The target was an FeS assembly SUF system protein from Anaerolineaceae.

Target sequence: MTEPTYELKWKAHVSHPEIAQKLKEAFRQVKDPEIGSDIIQLGLVRDVEISETEAIVTMILTTPYCPYGPAMLESARRIAEREIGKKATVIYGSDVWDQSMMEDPSAFNWGLF

Starting nanobody (numbered sequentially along the chain, not by an antibody scheme): QVQLQESGGGLVQPGGSLRLSCAASGRTFRIELASWFRQAPGKEREFVAVARFSGANEFYADSVQGRFTVSRDDAKNTVYLQMNSLKPEDTAVYYCAILVRFSDGQPQWYWGQGTQVTVSA

Structure prediction before any mutation:
Amino acid sequence: MTEPTYELKWKAHVSHPEIAQKLKEAFRQVKDPEIGSDIIQLGLVRDVEISETEAIVTMILTTPYCPYGPAMLESARRIAEREIGKKATVIYGSDVWDQSMMEDPSAFNWGLF
Amino acid sequence: QVQLQESGGGLVQPGGSLRLSCAASGRTFRIELASWFRQAPGKEREFVAVARFSGANEFYADSVQGRFTVSRDDAKNTVYLQMNSLKPEDTAVYYCAILVRFSDGQPQWYWGQGTQVTVSA
Repeated sequence: MTEPTYELKWKAHVSHPEIAQKLKEAFRQVKDPEIGSDIIQLGLVRDVEISETEAIVTMILTTPYCPYGPAMLESARRIAEREIGKKATVIYGSDVWDQSMMEDPSAFNWGLF
Repeated sequence: QVQLQESGGGLVQPGGSLRLSCAASGRTFRIELASWFRQAPGKEREFVAVARFSGANEFYADSVQGRFTVSRDDAKNTVYLQMNSLKPEDTAVYYCAILVRFSDGQPQWYWGQGTQVTVSA
């Protein structure tokens, strides 16, 4: 019997599945400089919605107080705009980050040492 | 909810100065961090500066280091970008982003809609 697997799905995974997969891999270029993991590994991209005129990326940070946060958000916006080919906007999500949002929650522990 | 309004942009000669303002209004809050970005015609939006106001933690893009300074006025809920020794290459729409802390909630980032700065002879 296999363990249930939970995976965060964006609206774009339903509406534009090939673009969503490319975008997910492209987002790995954006790293949190204090942790060393990328924004996908950390589970920071909470949703992507692609409409006829624009893309909206919902993103959080491991802490809203990170001084590098605005640069990470802007990097995500640029990558979304490039990969989707539409004007992209990043909005800050309402989720509070915790370790369970990571792709591999055990990977976070090595960053604390 | 918080709304941001940038102002202070305009036309200036090379070597001149401008001070951009980013005024925050809404419910009671405290500004914790401020960041500025800019987008020149035909280019991607780029990072300009970030400052954490609870310490002396500031970072500037190499192209503006020594010429630009981020500051705030807590009484006015306003952050500033002082731009000195302006060059034609500084021509862009400037955007602010502000992290605010609410007394009863989690901190949130808010972005402004931009103000135009044009540096030309």

All structures and binding effects here were computed, and only experiments could confirm them.

## Design 1: p.Asn57Asp

This edit replaced an amide with a carboxylate of similar size in the binder's CDR2. What Asn57 touched was unknown, because the starting nanobody could not be placed reliably on the target.

The edit was predicted to stabilize the complex, and this design became the parent. Asp57 made no consistent contact with the target, so direct interactions did not explain the gain. An effect on the loop's shape or charge was possible.

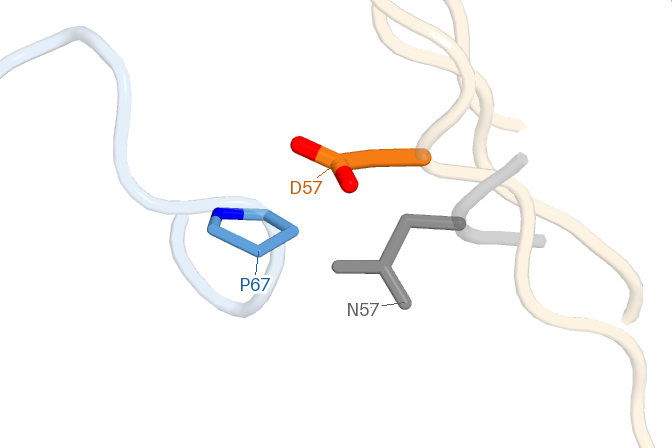
The p.Asn57Asp edit near target Pro67, with the old side chain in gray, the new one in orange and the target in blue. Here and below, any dashes link polar atoms that lie close in one sampled model; the description keeps to bonds found in a majority of the models.

## Design 2: p.Ser35Lys

The binder's small Ser35, in CDR1, rested against Pro70 in a target helix. The edit put a long, positively charged lysine there.

The result was a much poorer predicted binder, and the parent was kept. The variant had no dependable binding arrangement. A site suited to serine probably lacked room for lysine, and a proline ring could offer nothing to balance its charge.

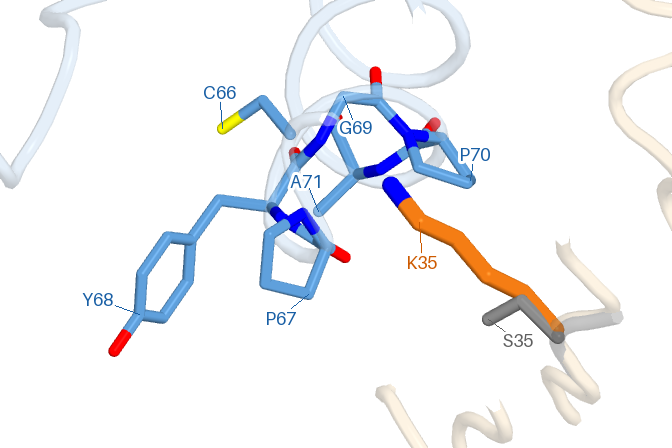
The p.Ser35Lys variant laid onto the earlier design's pose, beside target residues Cys66 through Ala71.

## Design 3: p.Glu32Phe

Also in CDR1, the binder's Glu32 lay against Tyr65 in a target loop. It was exchanged for the aromatic phenylalanine.

This was predicted to destabilize the complex greatly and was dropped. Its position on the target became uncertain. Aromatic rings can stack well, but only at a suitable distance and angle, and glutamate's flexibility or polar tip may have mattered more here.

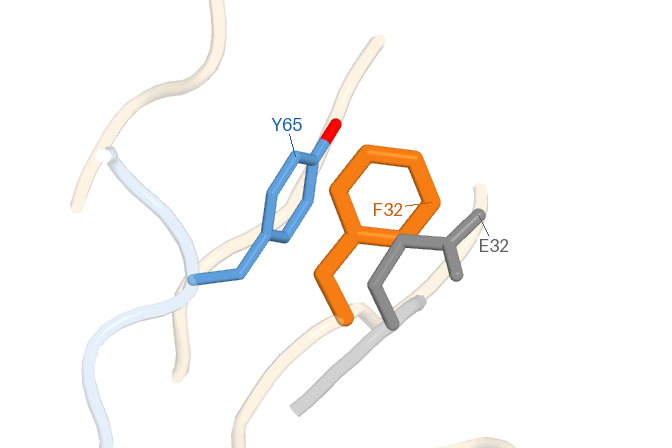
Close-up of p.Glu32Phe with target Tyr65.

## Design 4: p.Pro107Arg

Pro107, in the binder's CDR3, sat against target Pro64 and Tyr65. The edit traded its compact ring for a long, charged arginine.

The design was a poorer predicted binder, so the parent stood. No reliable complex emerged to show what Arg107 did. Its length and charge were plausibly a bad match for a patch formed by uncharged rings.

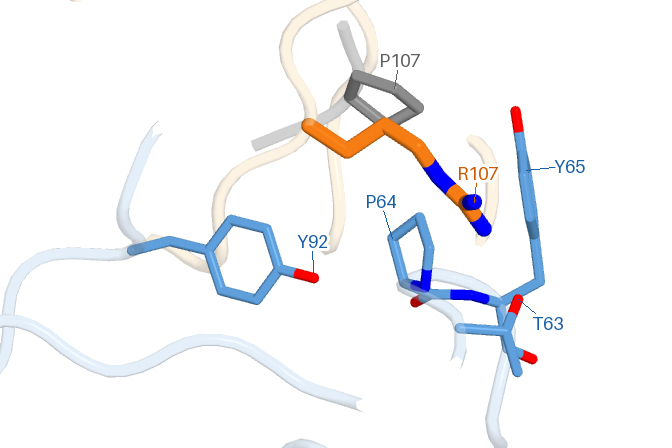
The p.Pro107Arg variant superimposed on the earlier design's pose, with target Thr63, Pro64, Tyr65 and Tyr92.

## Design 5: p.Ala56Gly

This edit removed the methyl side chain of the binder's Ala56, a CDR2 residue with no lasting contact with the target.

The change was predicted to stabilize the complex and joined Asp57 in the new parent. Gly56 had no regular partner on the target either, leaving the gain unexplained by contacts. Glycine can adopt backbone angles that are costly for other residues, so it may have eased a turn in CDR2.

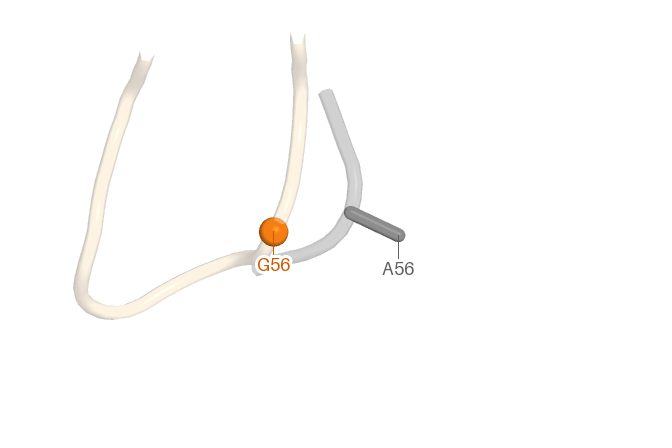
Close-up of p.Ala56Gly, with no target residue near enough to be drawn.

## Design 6: p.Leu33Val

The binder's Leu33, in CDR1, leaned on target Tyr65. Valine kept the position hydrophobic while shortening the side chain.

This gave a poorer predicted binder, which was set aside. How it would sit on the target was unclear. Valine branches right next to the backbone, and it may have lacked the reach to meet the tyrosine ring.

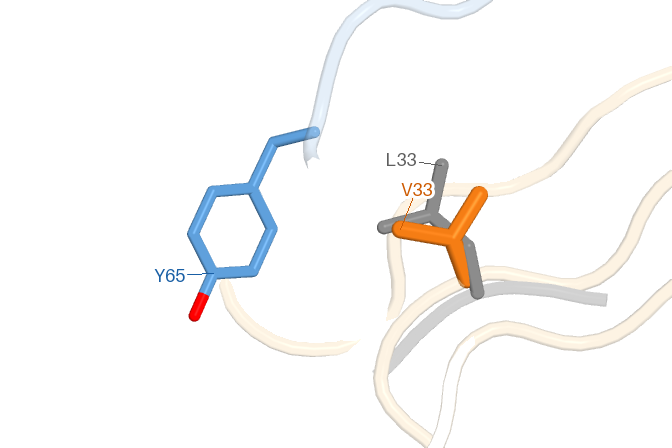
The p.Leu33Val edit beside target Tyr65.

## Design 7: p.Gln108Val

In CDR3, the binder's Gln108 only grazed target Tyr92, Gly93 and Ser94, where a strand runs into a loop. It was replaced with the shorter, nonpolar valine.

A large destabilization of the complex was predicted, and glutamine stayed. The variant could not be positioned with confidence. Such light contacts hardly explained so great a loss, although glutamine's length and amide group may have helped CDR3 fit this surface.

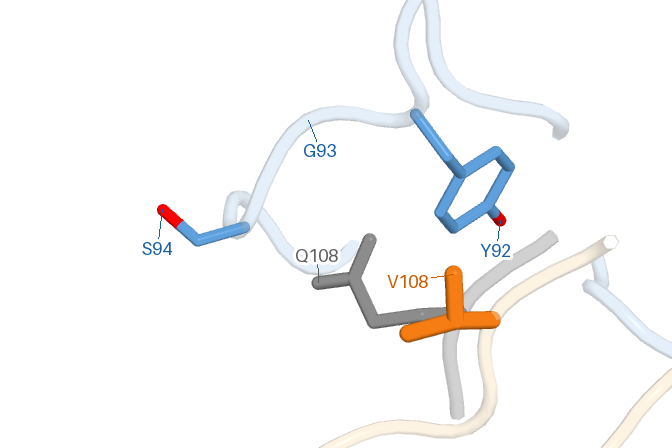
Close-up of p.Gln108Val with target Tyr92, Gly93 and Ser94.

## Design 8: p.Leu99Val

Leu99, near the start of the binder's CDR3, nestled against target Pro64 and Tyr65. The edit shortened it to valine.

The design was a far poorer predicted binder and was not carried forward. It lacked a well-defined placement on the target. Close nonpolar packing depends on shape as well as hydrophobicity, and valine probably left a gap against the two rings.

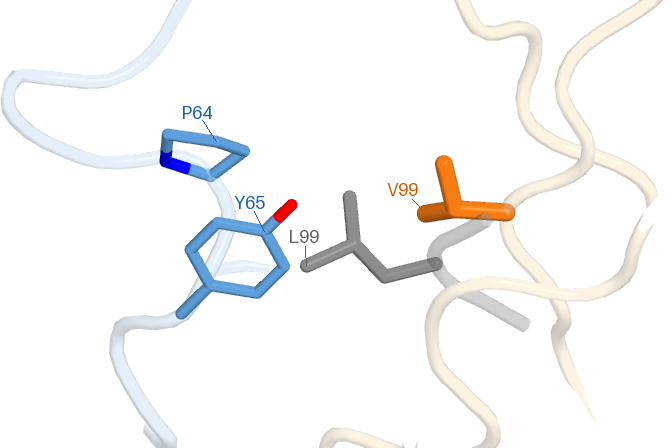
The p.Leu99Val edit next to target Pro64 and Tyr65.

## Design 9: p.Pro107Val

The binder's Pro107, still touching target Pro64 and Tyr65, was changed to valine, a nonpolar residue of similar size.

Predicted binding was essentially unchanged, and the parent kept proline. Val107 met Pro64 but no longer Tyr65, and the binder's Trp109 lost its hydrogen bond to the backbone of target Pro64. Those losses carried no evident cost. Together with the arginine result, this suggested that a compact, nonpolar side chain mattered more than proline's ring itself.

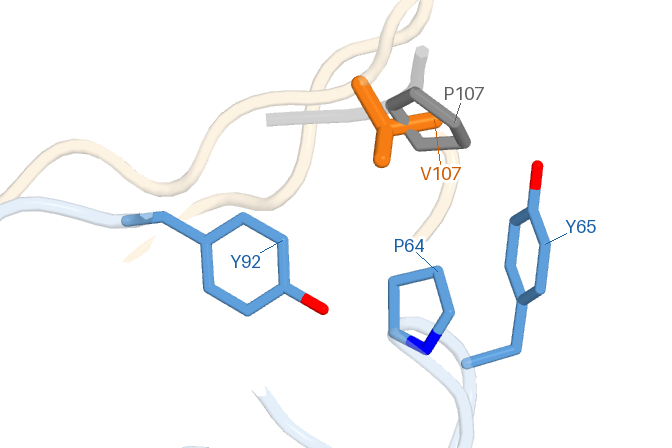
Close-up of p.Pro107Val with target Pro64, Tyr65 and Tyr92.

## Design 10: p.Leu99Thr

Here the binder's Leu99, in contact with target Pro64 and Tyr65, became threonine, which is shaped like valine but carries a hydroxyl.

The edit was predicted to destabilize the complex severely, so leucine remained. The binding geometry was left unresolved. Threonine shared valine's short reach, which may have been enough to cause the loss, and its hydroxyl evidently offered no compensation.

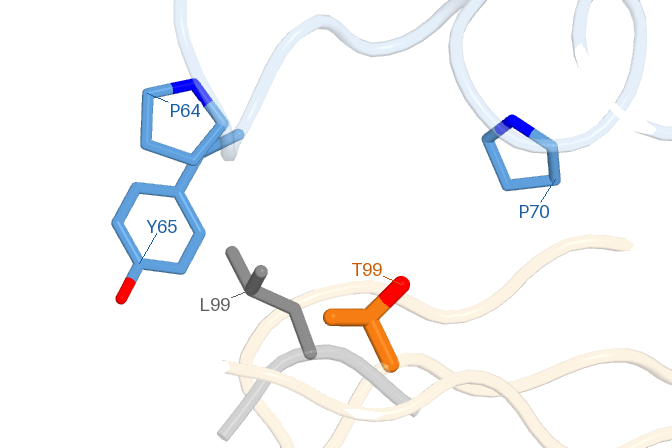
The p.Leu99Thr edit with target Pro64, Tyr65 and Pro70.

## Design 11: p.Leu33His

This edit swapped the binder's Leu33, which lay against target Tyr65, for histidine and its polar ring.

The design proved a poorer predicted binder and was discarded. With no trustworthy model of the complex, the reason could only be inferred. A flat, rigid imidazole may have fitted the space beside Tyr65 less well than an aliphatic chain.

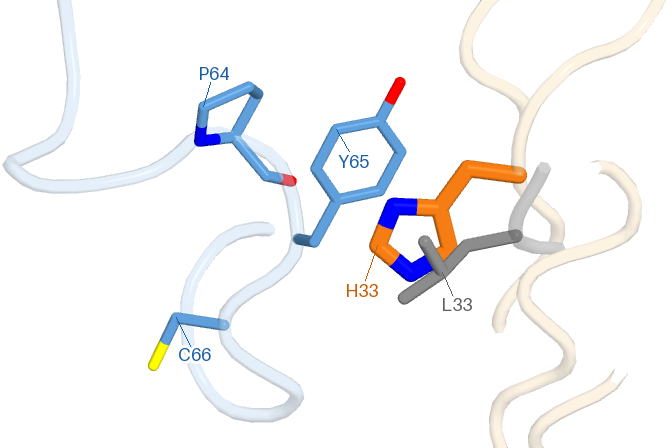
Close-up of p.Leu33His with target Pro64, Tyr65 and Cys66.

## Design 12: p.Gln108Glu

The binder's Gln108, lightly brushing target Tyr92, Gly93 and Ser94, was changed to glutamate. This preserved its shape while adding a negative charge.

The complex was predicted to be strongly destabilized, and the parent was retained. The variant found no convincing position on the target. Since valine had also fared badly, neither being uncharged nor having the right length seemed sufficient alone. The amide, which can donate hydrogen bonds, may have mattered, though the contacts showed no such bond to the target.

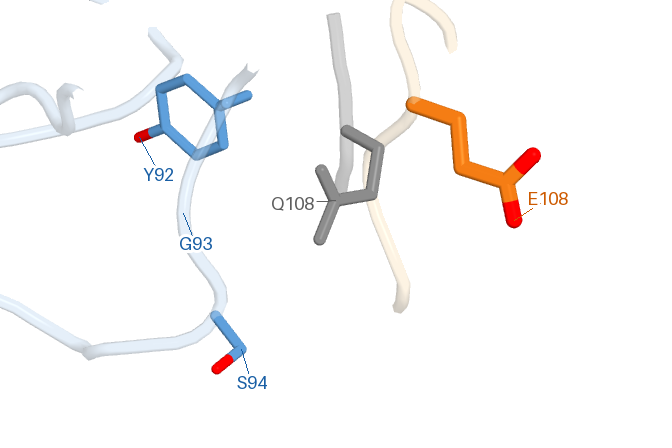
The p.Gln108Glu edit beside target Tyr92, Gly93 and Ser94.

## Design 13: p.Leu99His

Histidine was placed at binder position 99, where leucine lay against target Pro64 and Tyr65.

This made a much poorer predicted binder, and it went no further. Its docking was again uncertain. Histidine had more reach than valine or threonine but was flat and polar, so the three results together suggested a need for both leucine's size and its nonpolar shape.

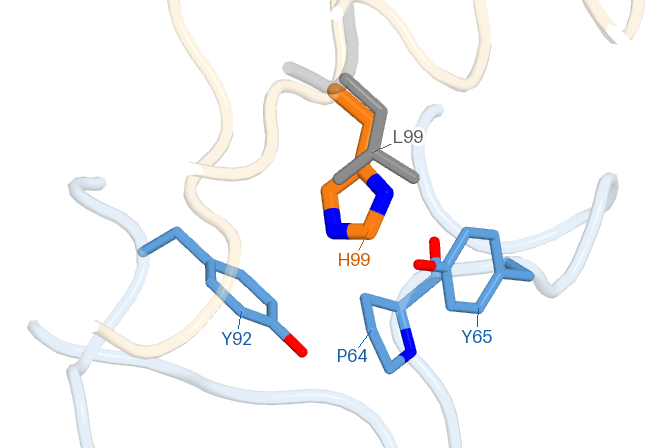
The p.Leu99His variant overlaid on the earlier design's pose, with target Pro64, Tyr65 and Tyr92.

## Design 14: p.Arg101Tyr

Arg101, in the binder's CDR3, made only glancing contact with target Tyr65. The edit replaced this flexible, charged residue with tyrosine.

It was predicted to destabilize the complex, so arginine was kept. No clear binding mode remained, and the faint original contact explained little. As at position 32, offering Tyr65 an aromatic neighbor brought no predicted benefit.

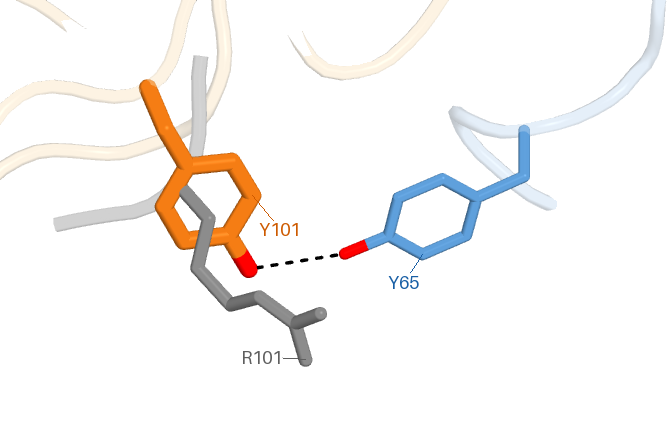
Close-up of p.Arg101Tyr with target Tyr65.

## Design 15: p.Leu33Phe

The binder's Leu33, alongside target Tyr65, was enlarged to phenylalanine, which is hydrophobic but bulkier and more rigid.

The outcome was a far poorer predicted binder, leaving the parent in place. The variant could not be seated reliably. Phenylalanine fared worse than the smaller histidine, which pointed toward crowding and suggested that hydrophobicity alone was not enough.

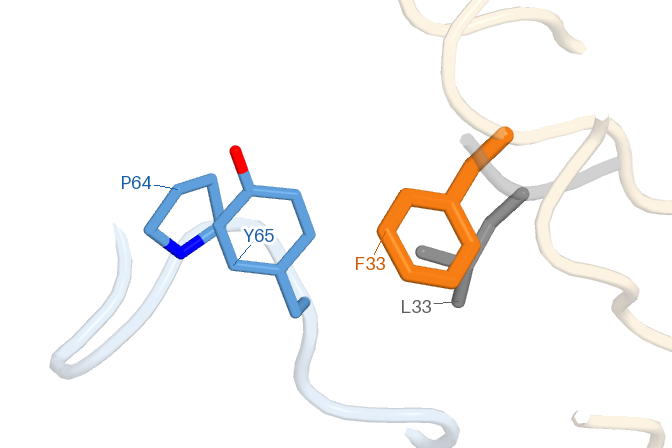
The p.Leu33Phe edit near target Pro64 and Tyr65.

## Design 16: p.Val50Thr

In CDR2, the binder's Val50 rested on Pro67 of the target loop. Threonine kept the branched shape but exchanged a methyl group for a hydroxyl.

This edit was predicted to destabilize the complex and was not adopted. The arrangement of the two proteins became doubtful. With shape nearly conserved, polarity was the likely cause, since a proline ring offers a hydroxyl no hydrogen-bonding partner.

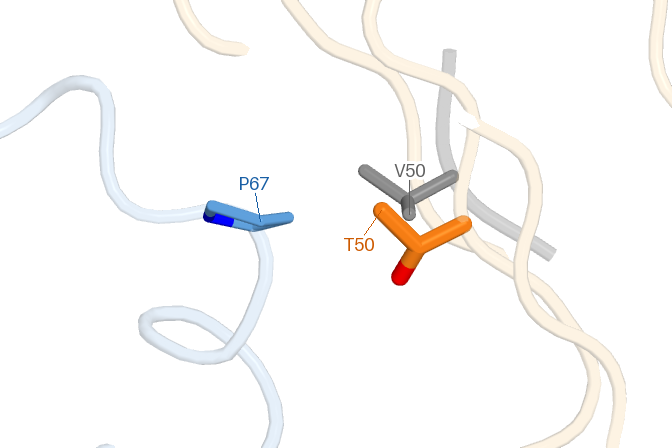
Close-up of p.Val50Thr with target Pro67.

## Design 17: p.Leu33Met

The binder's Leu33, in contact with target Tyr65, was replaced with methionine, a nonpolar residue with an unbranched side chain.

The design was a much better predicted binder and became the parent. Met33 still lay against Tyr65, and the neighboring binder residue Glu32 gained a hydrogen bond to that tyrosine. Methionine's slim, flexible chain may have adapted to a space that valine underfilled and rigid rings fitted poorly, letting Glu32 line up with its partner. Sulfur also interacts favorably with aromatic rings, which could have helped.

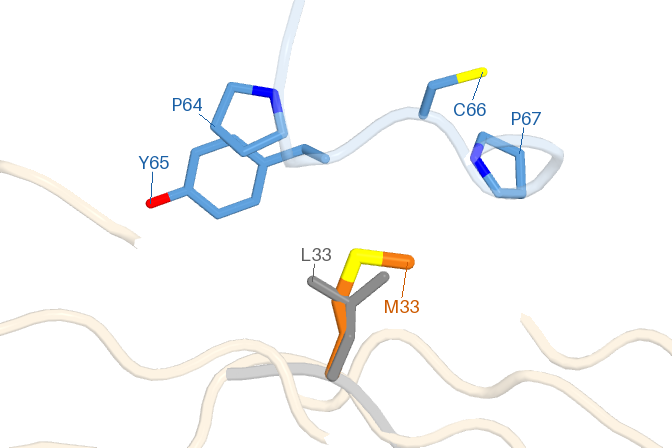
The p.Leu33Met edit with target Pro64, Tyr65, Cys66 and Pro67.

## Design 18: p.Gly105Glu

Gly105, in the binder's CDR3, had no persistent contact with the target. The edit added an acidic side chain there.

The design was neither a better nor a poorer predicted binder to any clear degree, and glycine stayed. Glu105 also remained clear of the target, probably facing solvent. Elsewhere, the binder's Arg101 gained a hydrogen bond to target Tyr65, showing that an added bond in a model need not improve predicted binding.

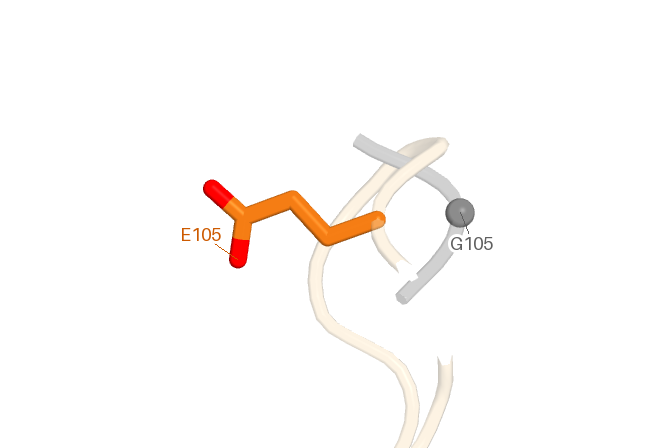
Close-up of p.Gly105Glu, with no target residue close enough to show.

## Design 19: p.Val50Asn

In the current parent, the binder's Val50 just skimmed target Pro67. It was changed to the polar asparagine.

Destabilization of the complex was predicted, and the parent was kept. Asn50 touched Pro67 just as lightly, so the contacts did not account for the difference. Both polar replacements had fared worse than valine, suggesting a preference for a nonpolar residue, perhaps partly to support the nanobody's own structure.

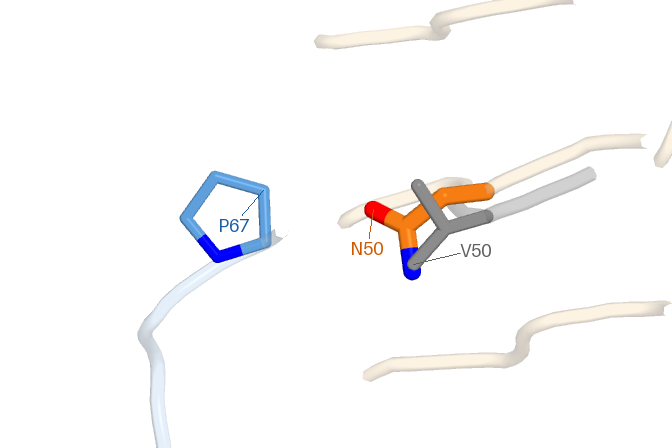
The p.Val50Asn edit beside target Pro67.

## What the predictions favored

The best design overall was design 17, carrying p.Leu33Met + p.Ala56Gly + p.Asn57Asp. It was a far better predicted binder than the starting nanobody, although its interface was modelled with only moderate confidence.

Final sequence: QVQLQESGGGLVQPGGSLRLSCAASGRTFRIEMASWFRQAPGKEREFVAVARFSGGDEFYADSVQGRFTVSRDDAKNTVYLQMNSLKPEDTAVYYCAILVRFSDGQPQWYWGQGTQVTVSA

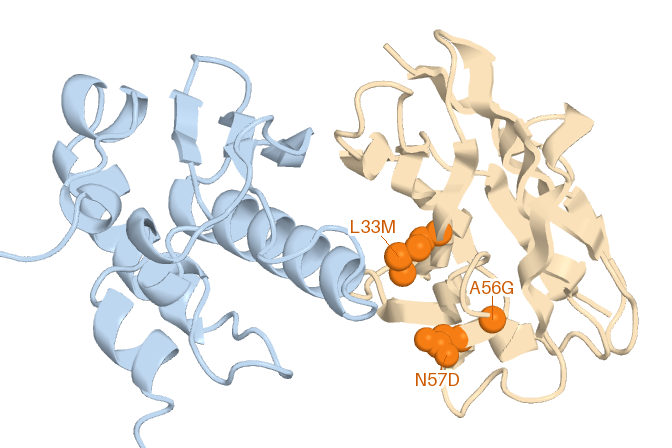
The whole final complex, with the target in pale blue, the binder in pale orange and the side chains that differ from the start as orange spheres.

The predictions favored a close, largely nonpolar fit around the target loop from Pro64 to Pro67. Target Tyr65 was central, meeting the binder's Glu32, Met33, Leu99 and Pro107. Position 33 did best with flexible methionine, position 32 with a hydrogen-bonding glutamate, position 99 with leucine, and position 107 with a compact proline or valine. The binder's Phe59 covered target Pro67.

The binder's Trp109 linked that loop to the adjoining surface, hydrogen-bonding to the backbone of target Pro64 and lying against Pro70, Leu73 and Tyr92. Binder Gln108 also rested on Tyr92, where its neutral amide was preferred. Along the target helix, the binder's small Ser35 met Pro70, and its framework Phe37 covered Pro70, Ala71 and Glu74. Binder Glu44 touched target Arg78, while binder Arg45 formed a salt bridge with target Glu74 despite sitting near the like-charged Arg77. Binder positions 37, 44, 45, 59 and 109 were never varied, so their importance was inferred from the model alone.

The predictions argued against aromatic rings at binder positions 32, 33 and 101, long positive side chains at 35 and 107, shorter or polar residues at 99, polar residues at 50, and valine at 33. They also disfavored valine or glutamate at 108. Away from direct contact, they favored Gly56 and Asp57 in CDR2, possibly for the shape these gave the loop.